Side-chain substitutions in a minibinder against a winged helix protein

The target is a bacterial winged helix DNA-binding domain-containing protein.

Target sequence: MKALDGLDPVFEHRARLAIAVLLARHGEISFARFKQQLELTDGNLGAQLRKLEDAGCIALRRDFVERKPVTWYTLTSAGRKALDRHLQALQAVIATAAG

Starting sequence of the 94-residue minibinder: GKKVTKADLKKALKELRKGLKKYDLKNYEVASLMNKNELDGEPKYNVYVILWEKGEFDESKDVSLLALTFKTEAEQKAAAKKVKKFVKDYIAAQ

Here is the predicted structure of the unmutated complex.
């Protein structure tokens, strides 16, 4: 099945896929927003963000609000392209199952 | 594309108030902020409200009370002005 060739292992984990989709939708997201929307433990969320960073799919930016540190997460261009390819592959798999 | 209307902002502020009521501001701080991210020529303009315990620097303990995304900077700035005033007025009333 050629559709499977487009699936990316980095996005086969549901949390990493969800993180990437939220970033594509919103641009920059803080750790707190991920935690609120994904209902993951802090340790697990951190581990999945680290795996995405190690894969080159996300980048971090440090900021401060009234001396409070805030870390922003965003998709890299490579991460967005990989996500799009993965989602296109999923659509093809779904079409095969329906047909 | 997500579209945020005037009615959507009013609803979002109502939810922000509900979230704020859960916290005693003697022990917590809250701030609004804006950011912009540009990915593949698709800019996203965000407005956030973040709440944290005074003196706590572990970002994993921060609370996101509001997060809105706009397609244009003009929409973002208009919303951010209303959100900032709302937060300021809420703090002053405590």
């Amino acid at each position: 099945m050629k559709a499977l060739d487009g699936l990316d292992p980095v996005f086969e984990h549901r949390a990493r896929l969800a993180i990437a989709v939220l970033l594509a939708r919103h641009g920059e997201i803080s750790f707190a927003r991920f935690k609120q929307q994904l209902e993951l433990t802090d340790g697990n969320l951190g581990a999945q963000l680290r795996k995405l960073e190690d894969a080159g799919c996300i980048a971090l930016r440090r900021d401060f609000v009234e001396r409070k540190p805030v870390t922003w997460y965003t998709l890299t261009s490579a991460g967005r392209k990989a996500l799009d390819r993965h989602l296109q592959a999923l659509q093809a798999v779904i079409a095969t199952a329906a047909g | 594309g997500k579209k945020v209307t005037k009615a959507d902002l009013k609803k979002a502020l109502k939810e922000l108030r509900k979230g704020l009521k859960k916290y005693d501001l003697k022990n917590y701080e809250v701030a609004s902020l804006m950011n912009k991210n540009e990915l593949d020529g698709e800019p996203k303009y965000n407005v956030y409200v973040i709440l944290w315990e005074k003196g706590e620097f572990d970002e994993s303990k921060d609370v996101s009370l509001l997060a809105l995304t706009f397609k244009t900077e003009a929409e973002q700035k208009a919303a951010a002005k209303k959100v900032k005033k709302f937060v300021k007025d809420y703090i002053a009333a405590q």

All structures and outcomes described here are computed predictions, not experimental measurements.

The first variant is p.Glu59Phe. Binder Glu59 sits in the loop between the second and third strands, where it lies against target Pro69, Val70 and Thr71 and hydrogen-bonds to both the backbone and side chain of Thr71. With this substitution, predicted binding is down relative to the starting design, which remains the parent sequence, the best design so far and the basis for the next variant. The model cannot place the variant on the target with confidence. A likely reason is that a phenyl ring cannot replace the hydrogen bonds of a carboxylate.

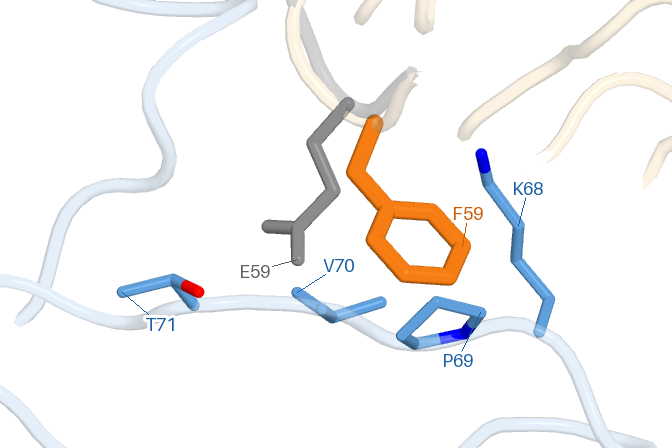
The p.Glu59Phe variant laid onto the parent's pose, with the old side chain gray, the new one orange, and target Lys68, Pro69, Val70 and Thr71 blue. These views use one predicted model apiece and draw its polar contacts as dashes; the text follows the consensus of the predictions, so the two can differ.

Next, p.Leu39Phe alters a first-strand residue that rests against target Arg80. The change greatly increases predicted affinity, and this variant becomes the parent sequence. Phe39 keeps the Arg80 contact and also reaches target Ala24, Gly27 and Leu75. Elsewhere, binder Tyr48 gains a hydrogen bond to target Glu28 and the backbone of binder Ser64 gains one to target Gln36, while binder Leu33 leaves target Trp72. Alanine and glycine leave room at a protein's surface, and the broad ring probably covers that space better than leucine does.

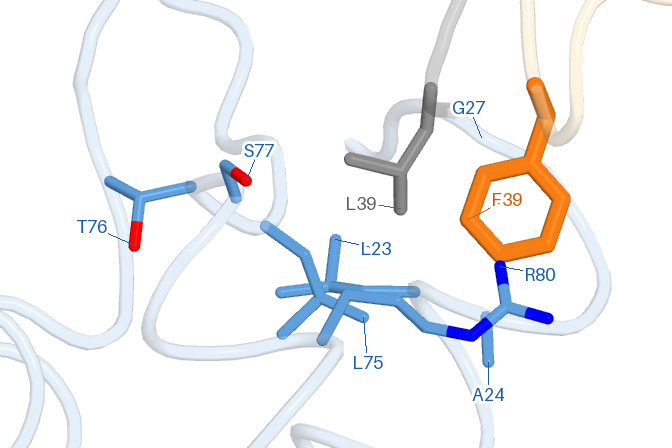
The p.Leu39Phe substitution among target residues including Ala24, Gly27, Leu75 and Arg80.

In p.Asp62Pro, proline replaces a binder loop aspartate that forms a salt bridge with target Lys68. Binding after this substitution is predicted to be sharply reduced, so Asp62 stays. No reliable bound arrangement emerges. Proline removes the negative charge and also restricts the backbone just before the third strand, and either effect could be responsible.

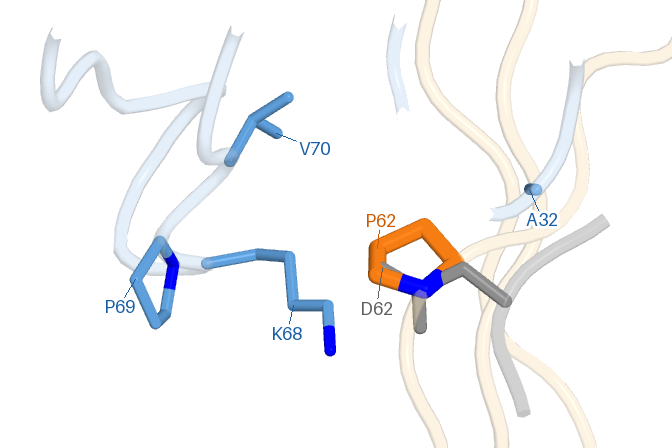
The p.Asp62Pro variant superimposed on the parent's pose, near target Ala32, Lys68, Pro69 and Val70.

The substitution p.Ala67Glu falls in the binder's third strand, where the alanine methyl group touches target Arg33. The model says it weakens the interface severely, and it is not kept. The variant has no dependable placement on the target. Glutamate beside arginine might suggest a salt bridge, but charge pairing needs suitable geometry, and this spot may have room only for a small side chain.

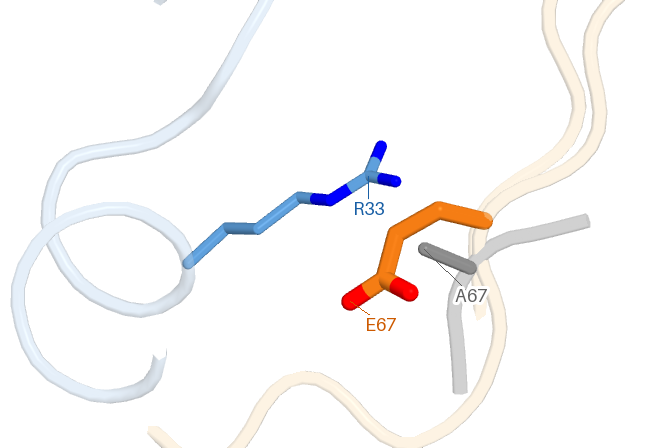
The p.Ala67Glu substitution beside target Arg33.

In the second strand, p.Lys44Gln replaces a binder lysine that hydrogen-bonds to the backbone of target Arg25. The prediction is improved binding relative to the parent sequence, and Gln44 is carried forward with Phe39. The glutamine bonds to the backbone of target His26 instead. Meanwhile binder Asn37 loses contact with target Gly27, and binder Phe39 with target Arg80. A shorter, neutral amide plausibly suits this helix end better than a positive charge placed near target Arg25.

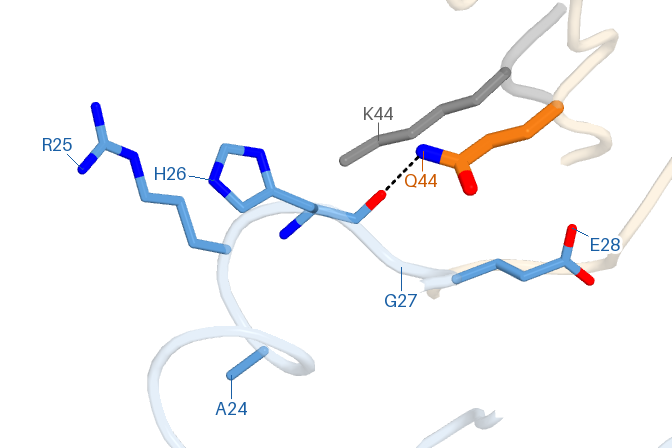
The p.Lys44Gln substitution with the target stretch from Ala24 to Glu28.

Also in the second strand, p.Ile50Phe enlarges a residue that has no persistent contact with the target. Predicted binding is essentially flat, and the parent sequence keeps Ile50. The new ring does reach target Ser30, Val65 and Trp72. These contacts do not explain the lack of gain, a reminder that touching more of the target need not improve a design.

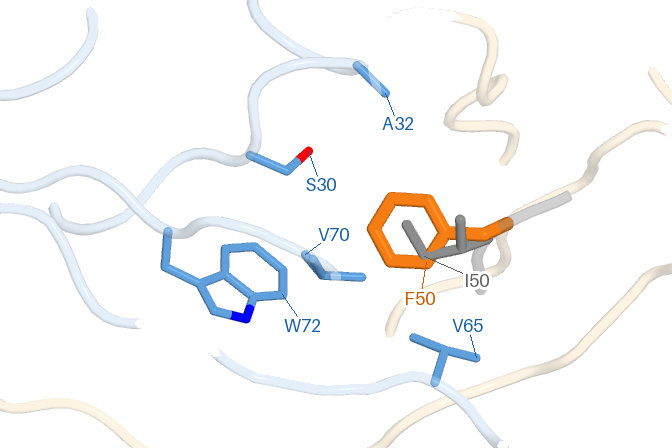
The p.Ile50Phe substitution with target Ser30, Ala32, Val65, Val70 and Trp72.

With p.Glu59Met, a flexible, uncharged side chain replaces the binder glutamate that lies along target Pro69 to Thr71 and bonds to Thr71. The change greatly decreases predicted affinity and is dropped. The model finds no convincing complex. Methionine is close to glutamate in size, which suggests that filling the space is not enough without the polar end.

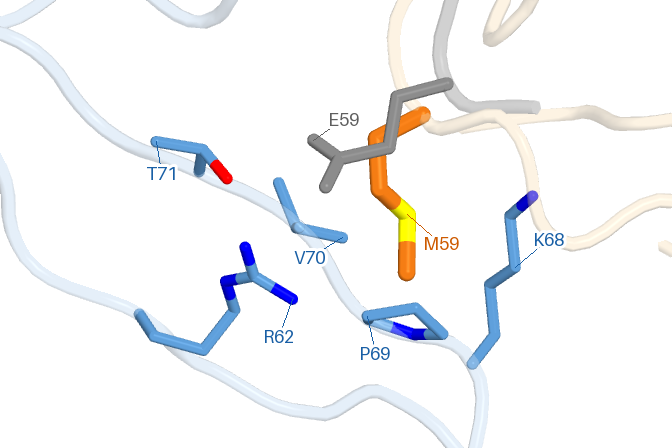
The p.Glu59Met variant laid onto the parent's pose, with target Arg62 and Lys68 to Thr71.

The variant p.Glu59Tyr exchanges the same partner of target Thr71 for an aromatic ring bearing a hydroxyl. Modelled binding afterwards is much reduced, and the parent sequence stands. The binder's position is too uncertain for its contacts to be read. Tyrosine can form hydrogen bonds, but its hydroxyl sits at the end of a rigid ring and probably cannot reproduce the carboxylate's geometry.

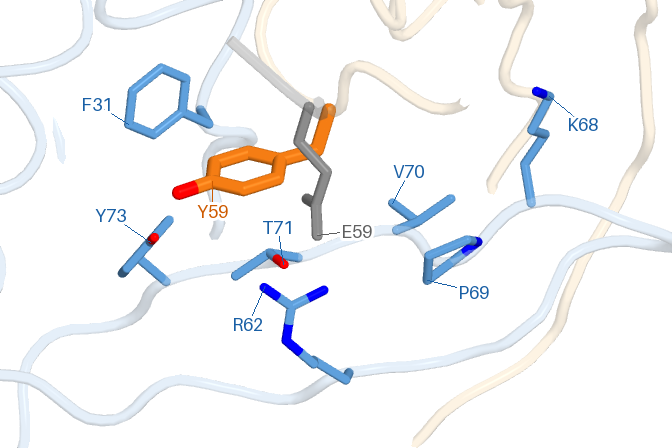
The p.Glu59Tyr substitution with target residues including Phe31, Arg62, Thr71 and Tyr73.

Three substitutions arrive together in p.Phe39Val/p.Gln44Tyr/p.Phe57Leu. In the parent sequence, Phe39 covers target Ala24 and Gly27, Gln44 bonds to the backbone of target His26, and the loop residue Phe57 leans on target Pro69. The model says the combination greatly weakens the interface, and none of it is retained. No trustworthy docked structure results. Shrinking both phenylalanines may cost packing, and tyrosine may not preserve the glutamine's hydrogen bond, but these effects cannot be separated.

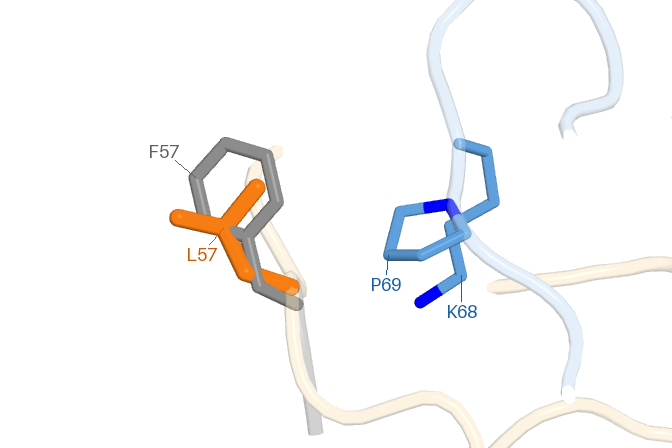
The p.Phe57Leu substitution near target Lys68 and Pro69, with the variant laid onto the parent's pose.

The next variant is p.Ala31Glu/p.Glu59Lys/p.Val63Thr. Binder Ala31, in the first strand, grazes target Val65 and Glu66; binder Glu59 bonds to target Thr71; and binder Val63, in the third strand, brushes target Ala32 and Gln36. The predicted call is far weaker binding than the parent sequence, so all three are discarded. The model settles on no clear binding mode. Charge reversal at position 59 is a reasonable suspect, although a new glutamate near target Glu66 could also be repelled.

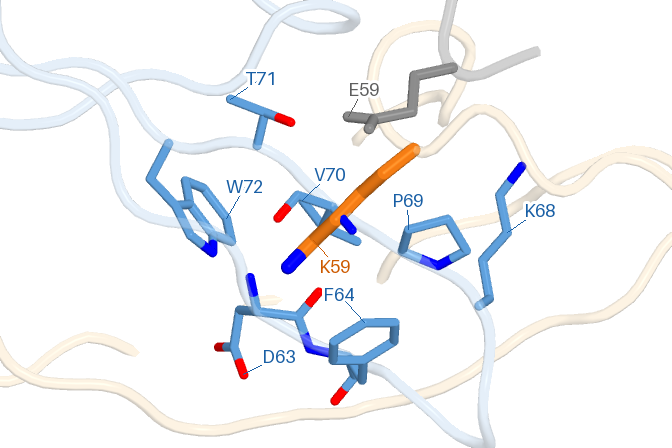
The p.Glu59Lys substitution with target Asp63, Phe64 and Lys68 to Trp72, with the variant superimposed on the parent's pose.

In the binder's first helix, p.Lys22Gly removes a side chain that makes no lasting contact with the target. Predicted binding is about level with the parent sequence, which keeps Lys22. Gly22 does not engage the target either. Glycine tends to destabilize helices, but any such cost is not apparent in this outcome.

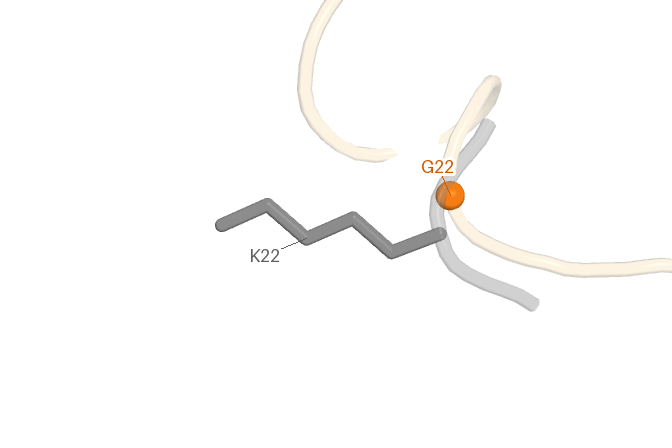
The p.Lys22Gly substitution, with no target residue close enough to be drawn.

Now p.Glu59Lys appears alone, replacing the carboxylate that bonds to target Thr71 with an amine. The change steeply decreases the binder's predicted affinity and is not adopted. Again the complex cannot be modelled reliably, probably because a charged amine cannot accept hydrogen bonds as glutamate does. This substitution would suffice to explain the loss in the earlier combination containing it, though that does not show its companions to be harmless.

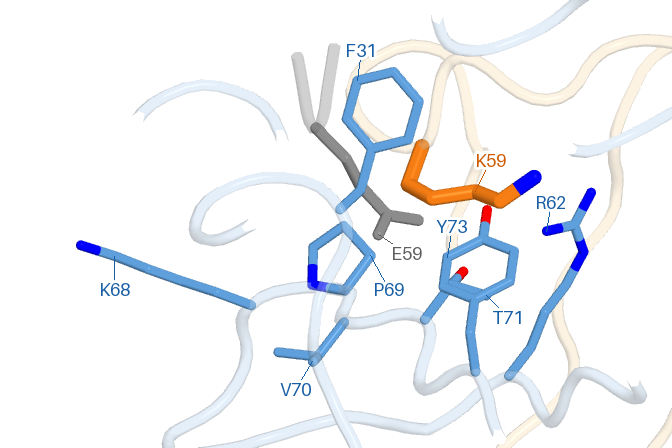
The p.Glu59Lys substitution with target Phe31, Arg62, Lys68 to Thr71 and Tyr73.

The variant p.Glu59Arg puts a guanidinium group at the binder position that meets target Pro69, Val70 and Thr71. Binding after this substitution is expected to be greatly reduced, and Glu59 remains. No well-defined placement is found. Arginine is a good hydrogen-bond donor, but the site appears to need an acceptor, and nearby basic target residues such as Lys68 may also disfavor a positive charge.

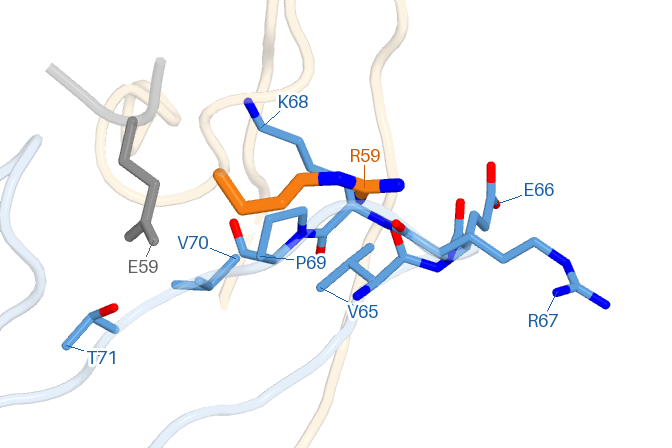
The p.Glu59Arg variant laid onto the parent's pose, along target Val65 to Thr71.

The combination p.Phe39Lys/p.Phe57Gly/p.Ser60Glu changes the binder ring over target Ala24 and Gly27, the ring against target Pro69, and a loop serine that touches target Phe31 and bonds through its own backbone to target Lys35. The model says it weakens the interface drastically, leaving the parent sequence in place. The bound geometry is unresolved. Losing both aromatic side chains is a plausible cause, but no individual substitution can be blamed from this variant.

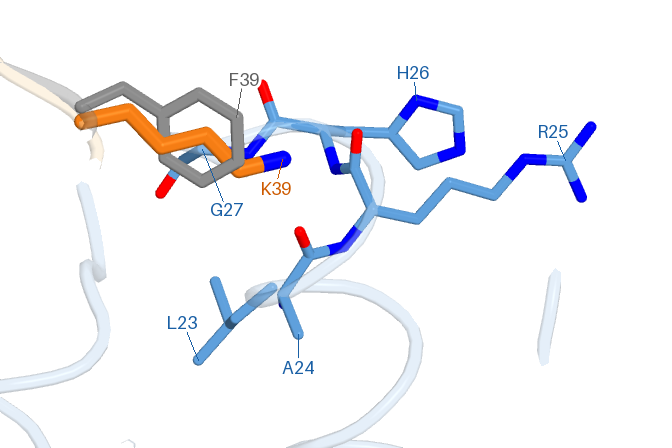
The p.Phe39Lys substitution beside target Leu23 to Gly27, with the variant laid onto the parent's pose.

In p.Glu59Leu, a branched hydrocarbon replaces the binder's hydrogen-bonding partner for target Thr71. The prediction is much weaker binding than the parent sequence, and the variant is set aside. It yields no credible interface to inspect. Leucine could in principle lie against target Pro69 and Val70, but it would presumably leave the polar groups of Thr71 without their partner.

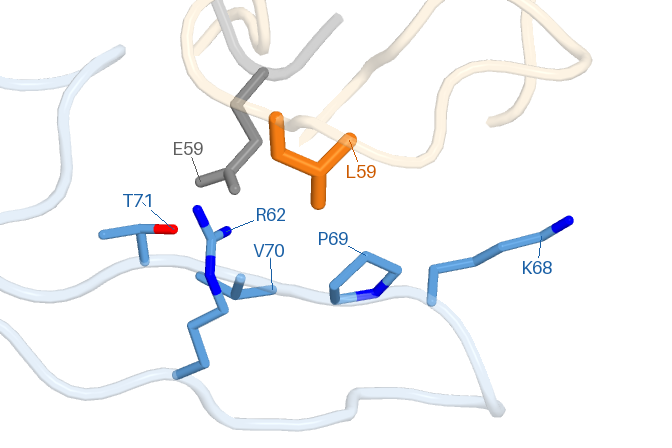
The p.Glu59Leu substitution with target Arg62, Lys68, Pro69, Val70 and Thr71.

The variant p.Ser32Ala/p.Leu33Gly/p.Ser60Glu alters two first-strand residues and one loop residue. Binder Ser32 only skims target Val65, binder Leu33 sits against that same valine, and binder Ser60 touches target Phe31 while its backbone bonds to target Lys35. With these substitutions predicted binding is up, and all three enter the parent sequence. Ala32 and Gly33 make only glancing contact with target Val65, and Glu60 keeps the serine's contacts. Binder Tyr48 now lies against target Val65, and the backbone of binder Asp62 gains a hydrogen bond to target Lys35. Binder Glu29 is no longer close to the like charge of target Glu66. In exchange, binder Tyr48 loses a hydrogen bond to target Glu28, and binder Trp52 loses contact with target Val65.

The gain may come from a small resettling of the interface that eases repulsion, but it belongs to the three substitutions as a group. Since Glu60 is tolerated here, the earlier loss with p.Phe39Lys/p.Phe57Gly/p.Ser60Glu more likely arises from replacing one or both phenylalanines.

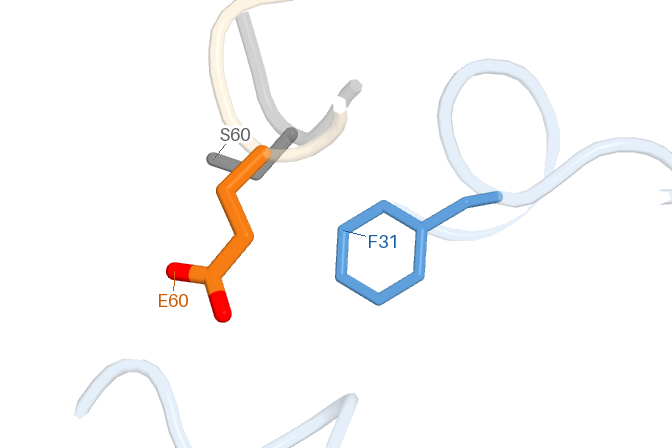
The p.Ser60Glu substitution beside target Phe31.

In p.Asn37Phe/p.Ile50Phe/p.Glu59Tyr, three binder positions become aromatic. Beforehand, Asn37 in the first strand touches target Glu28, Ile50 lightly contacts target Ser30 and Ala32, and Glu59 rests on target Thr71 and bonds to its backbone and side chain. The change greatly decreases predicted affinity and is not carried forward. Phe37 meets target Gly27, Glu28 and Thr74, and Phe50 meets target Ser30, Ala32, Val65, Val70 and Trp72. Tyr59 lies against target Phe31 and Thr71 without the hydrogen bonds, and binder Phe57 loses contact with target Lys68. On an earlier parent sequence, p.Ile50Phe alone is neutral and p.Glu59Tyr alone is very costly, so the likeliest reading is that added packing cannot make up for losing Glu59.

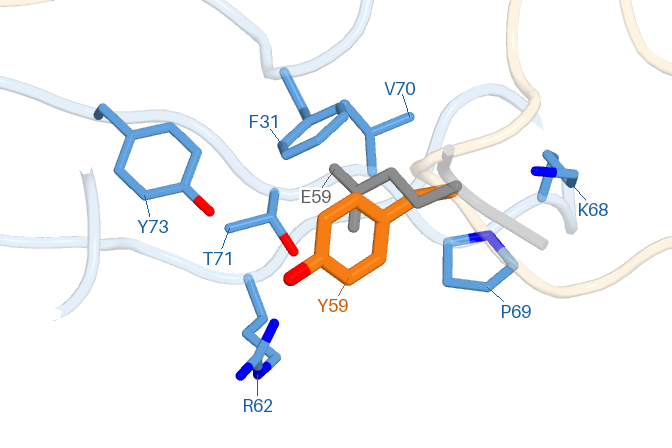
The p.Glu59Tyr substitution in the combined variant, with target residues including Phe31, Pro69, Thr71 and Tyr73.

The substitution p.Trp52Phe trims a second-strand binder ring that lies against target Lys68. Predicted binding afterwards is greatly reduced, so Trp52 is retained. Phe52 still touches target Lys68, and the contacts therefore do not explain the loss. The larger indole may cover the lysine better or support the neighboring binder loop, but this is conjecture.

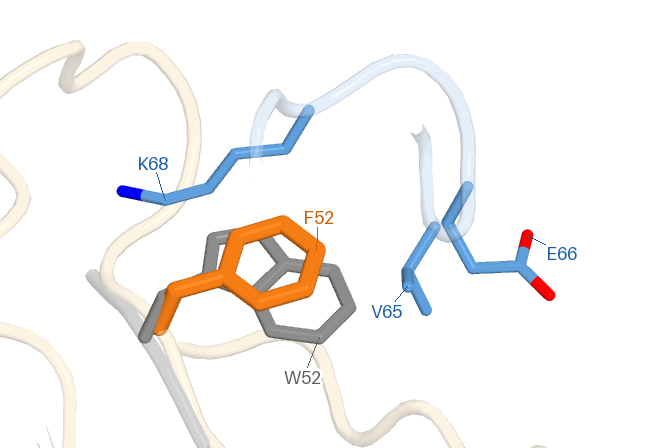
The p.Trp52Phe substitution with target Val65, Glu66 and Lys68.

The best design overall is p.Ser32Ala/p.Leu33Gly/p.Leu39Phe/p.Lys44Gln/p.Ser60Glu. It is predicted to bind far better than the starting design, and its interface is modelled with confidence.

Final sequence: GKKVTKADLKKALKELRKGLKKYDLKNYEVAAGMNKNEFDGEPQYNVYVILWEKGEFDEEKDVSLLALTFKTEAEQKAAAKKVKKFVKDYIAAQ

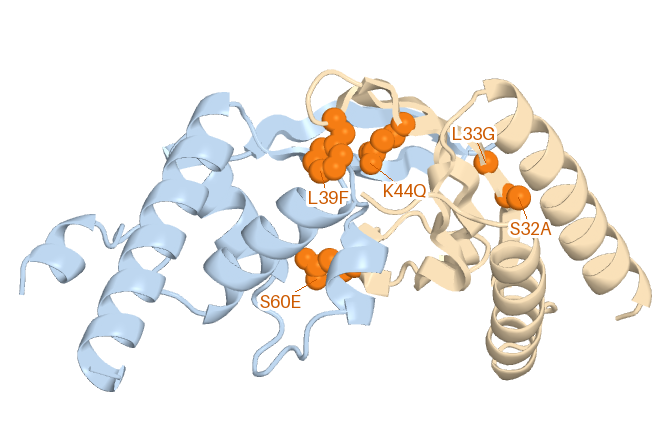
The whole final complex, with the target pale blue, the binder pale orange, and side chains that differ from the start as orange spheres.

Against this target, the predictions most consistently favor glutamate at binder position 59, hydrogen-bonded to the backbone and side chain of target Thr71. Aromatic, aliphatic and positively charged replacements all fare worse. Around target Lys68, they favor binder Asp62 for its salt bridge and the full tryptophan ring at binder position 52. Binder Phe57 adds packing against target Lys68 and Pro69, though its contribution is never isolated.

Along the target stretch from Ala24 to Gly27, the predictions favor phenylalanine at binder position 39 to cover the small residues, and neutral glutamine at position 44 to bond to the backbone of target His26. Alanine suits binder position 67 against target Arg33, and small residues at binder positions 32 and 33 with glutamate at 60 are favored as a set. The final model also pairs binder Asn35 with target Glu28, binder Asp40 with target Arg80, binder Tyr48 with target Val65 and Trp72, and binder Ser64 with target Ala32 and Arg33, although no variant tests those positions.

On the binder, the predictions argue against replacing Glu59, placing proline at 62 or glutamate at 67, and shrinking Trp52 to phenylalanine. They give no reward for extra aromatic bulk at position 50, and they disfavor trading well-placed hydrogen bonds for broader hydrophobic contact.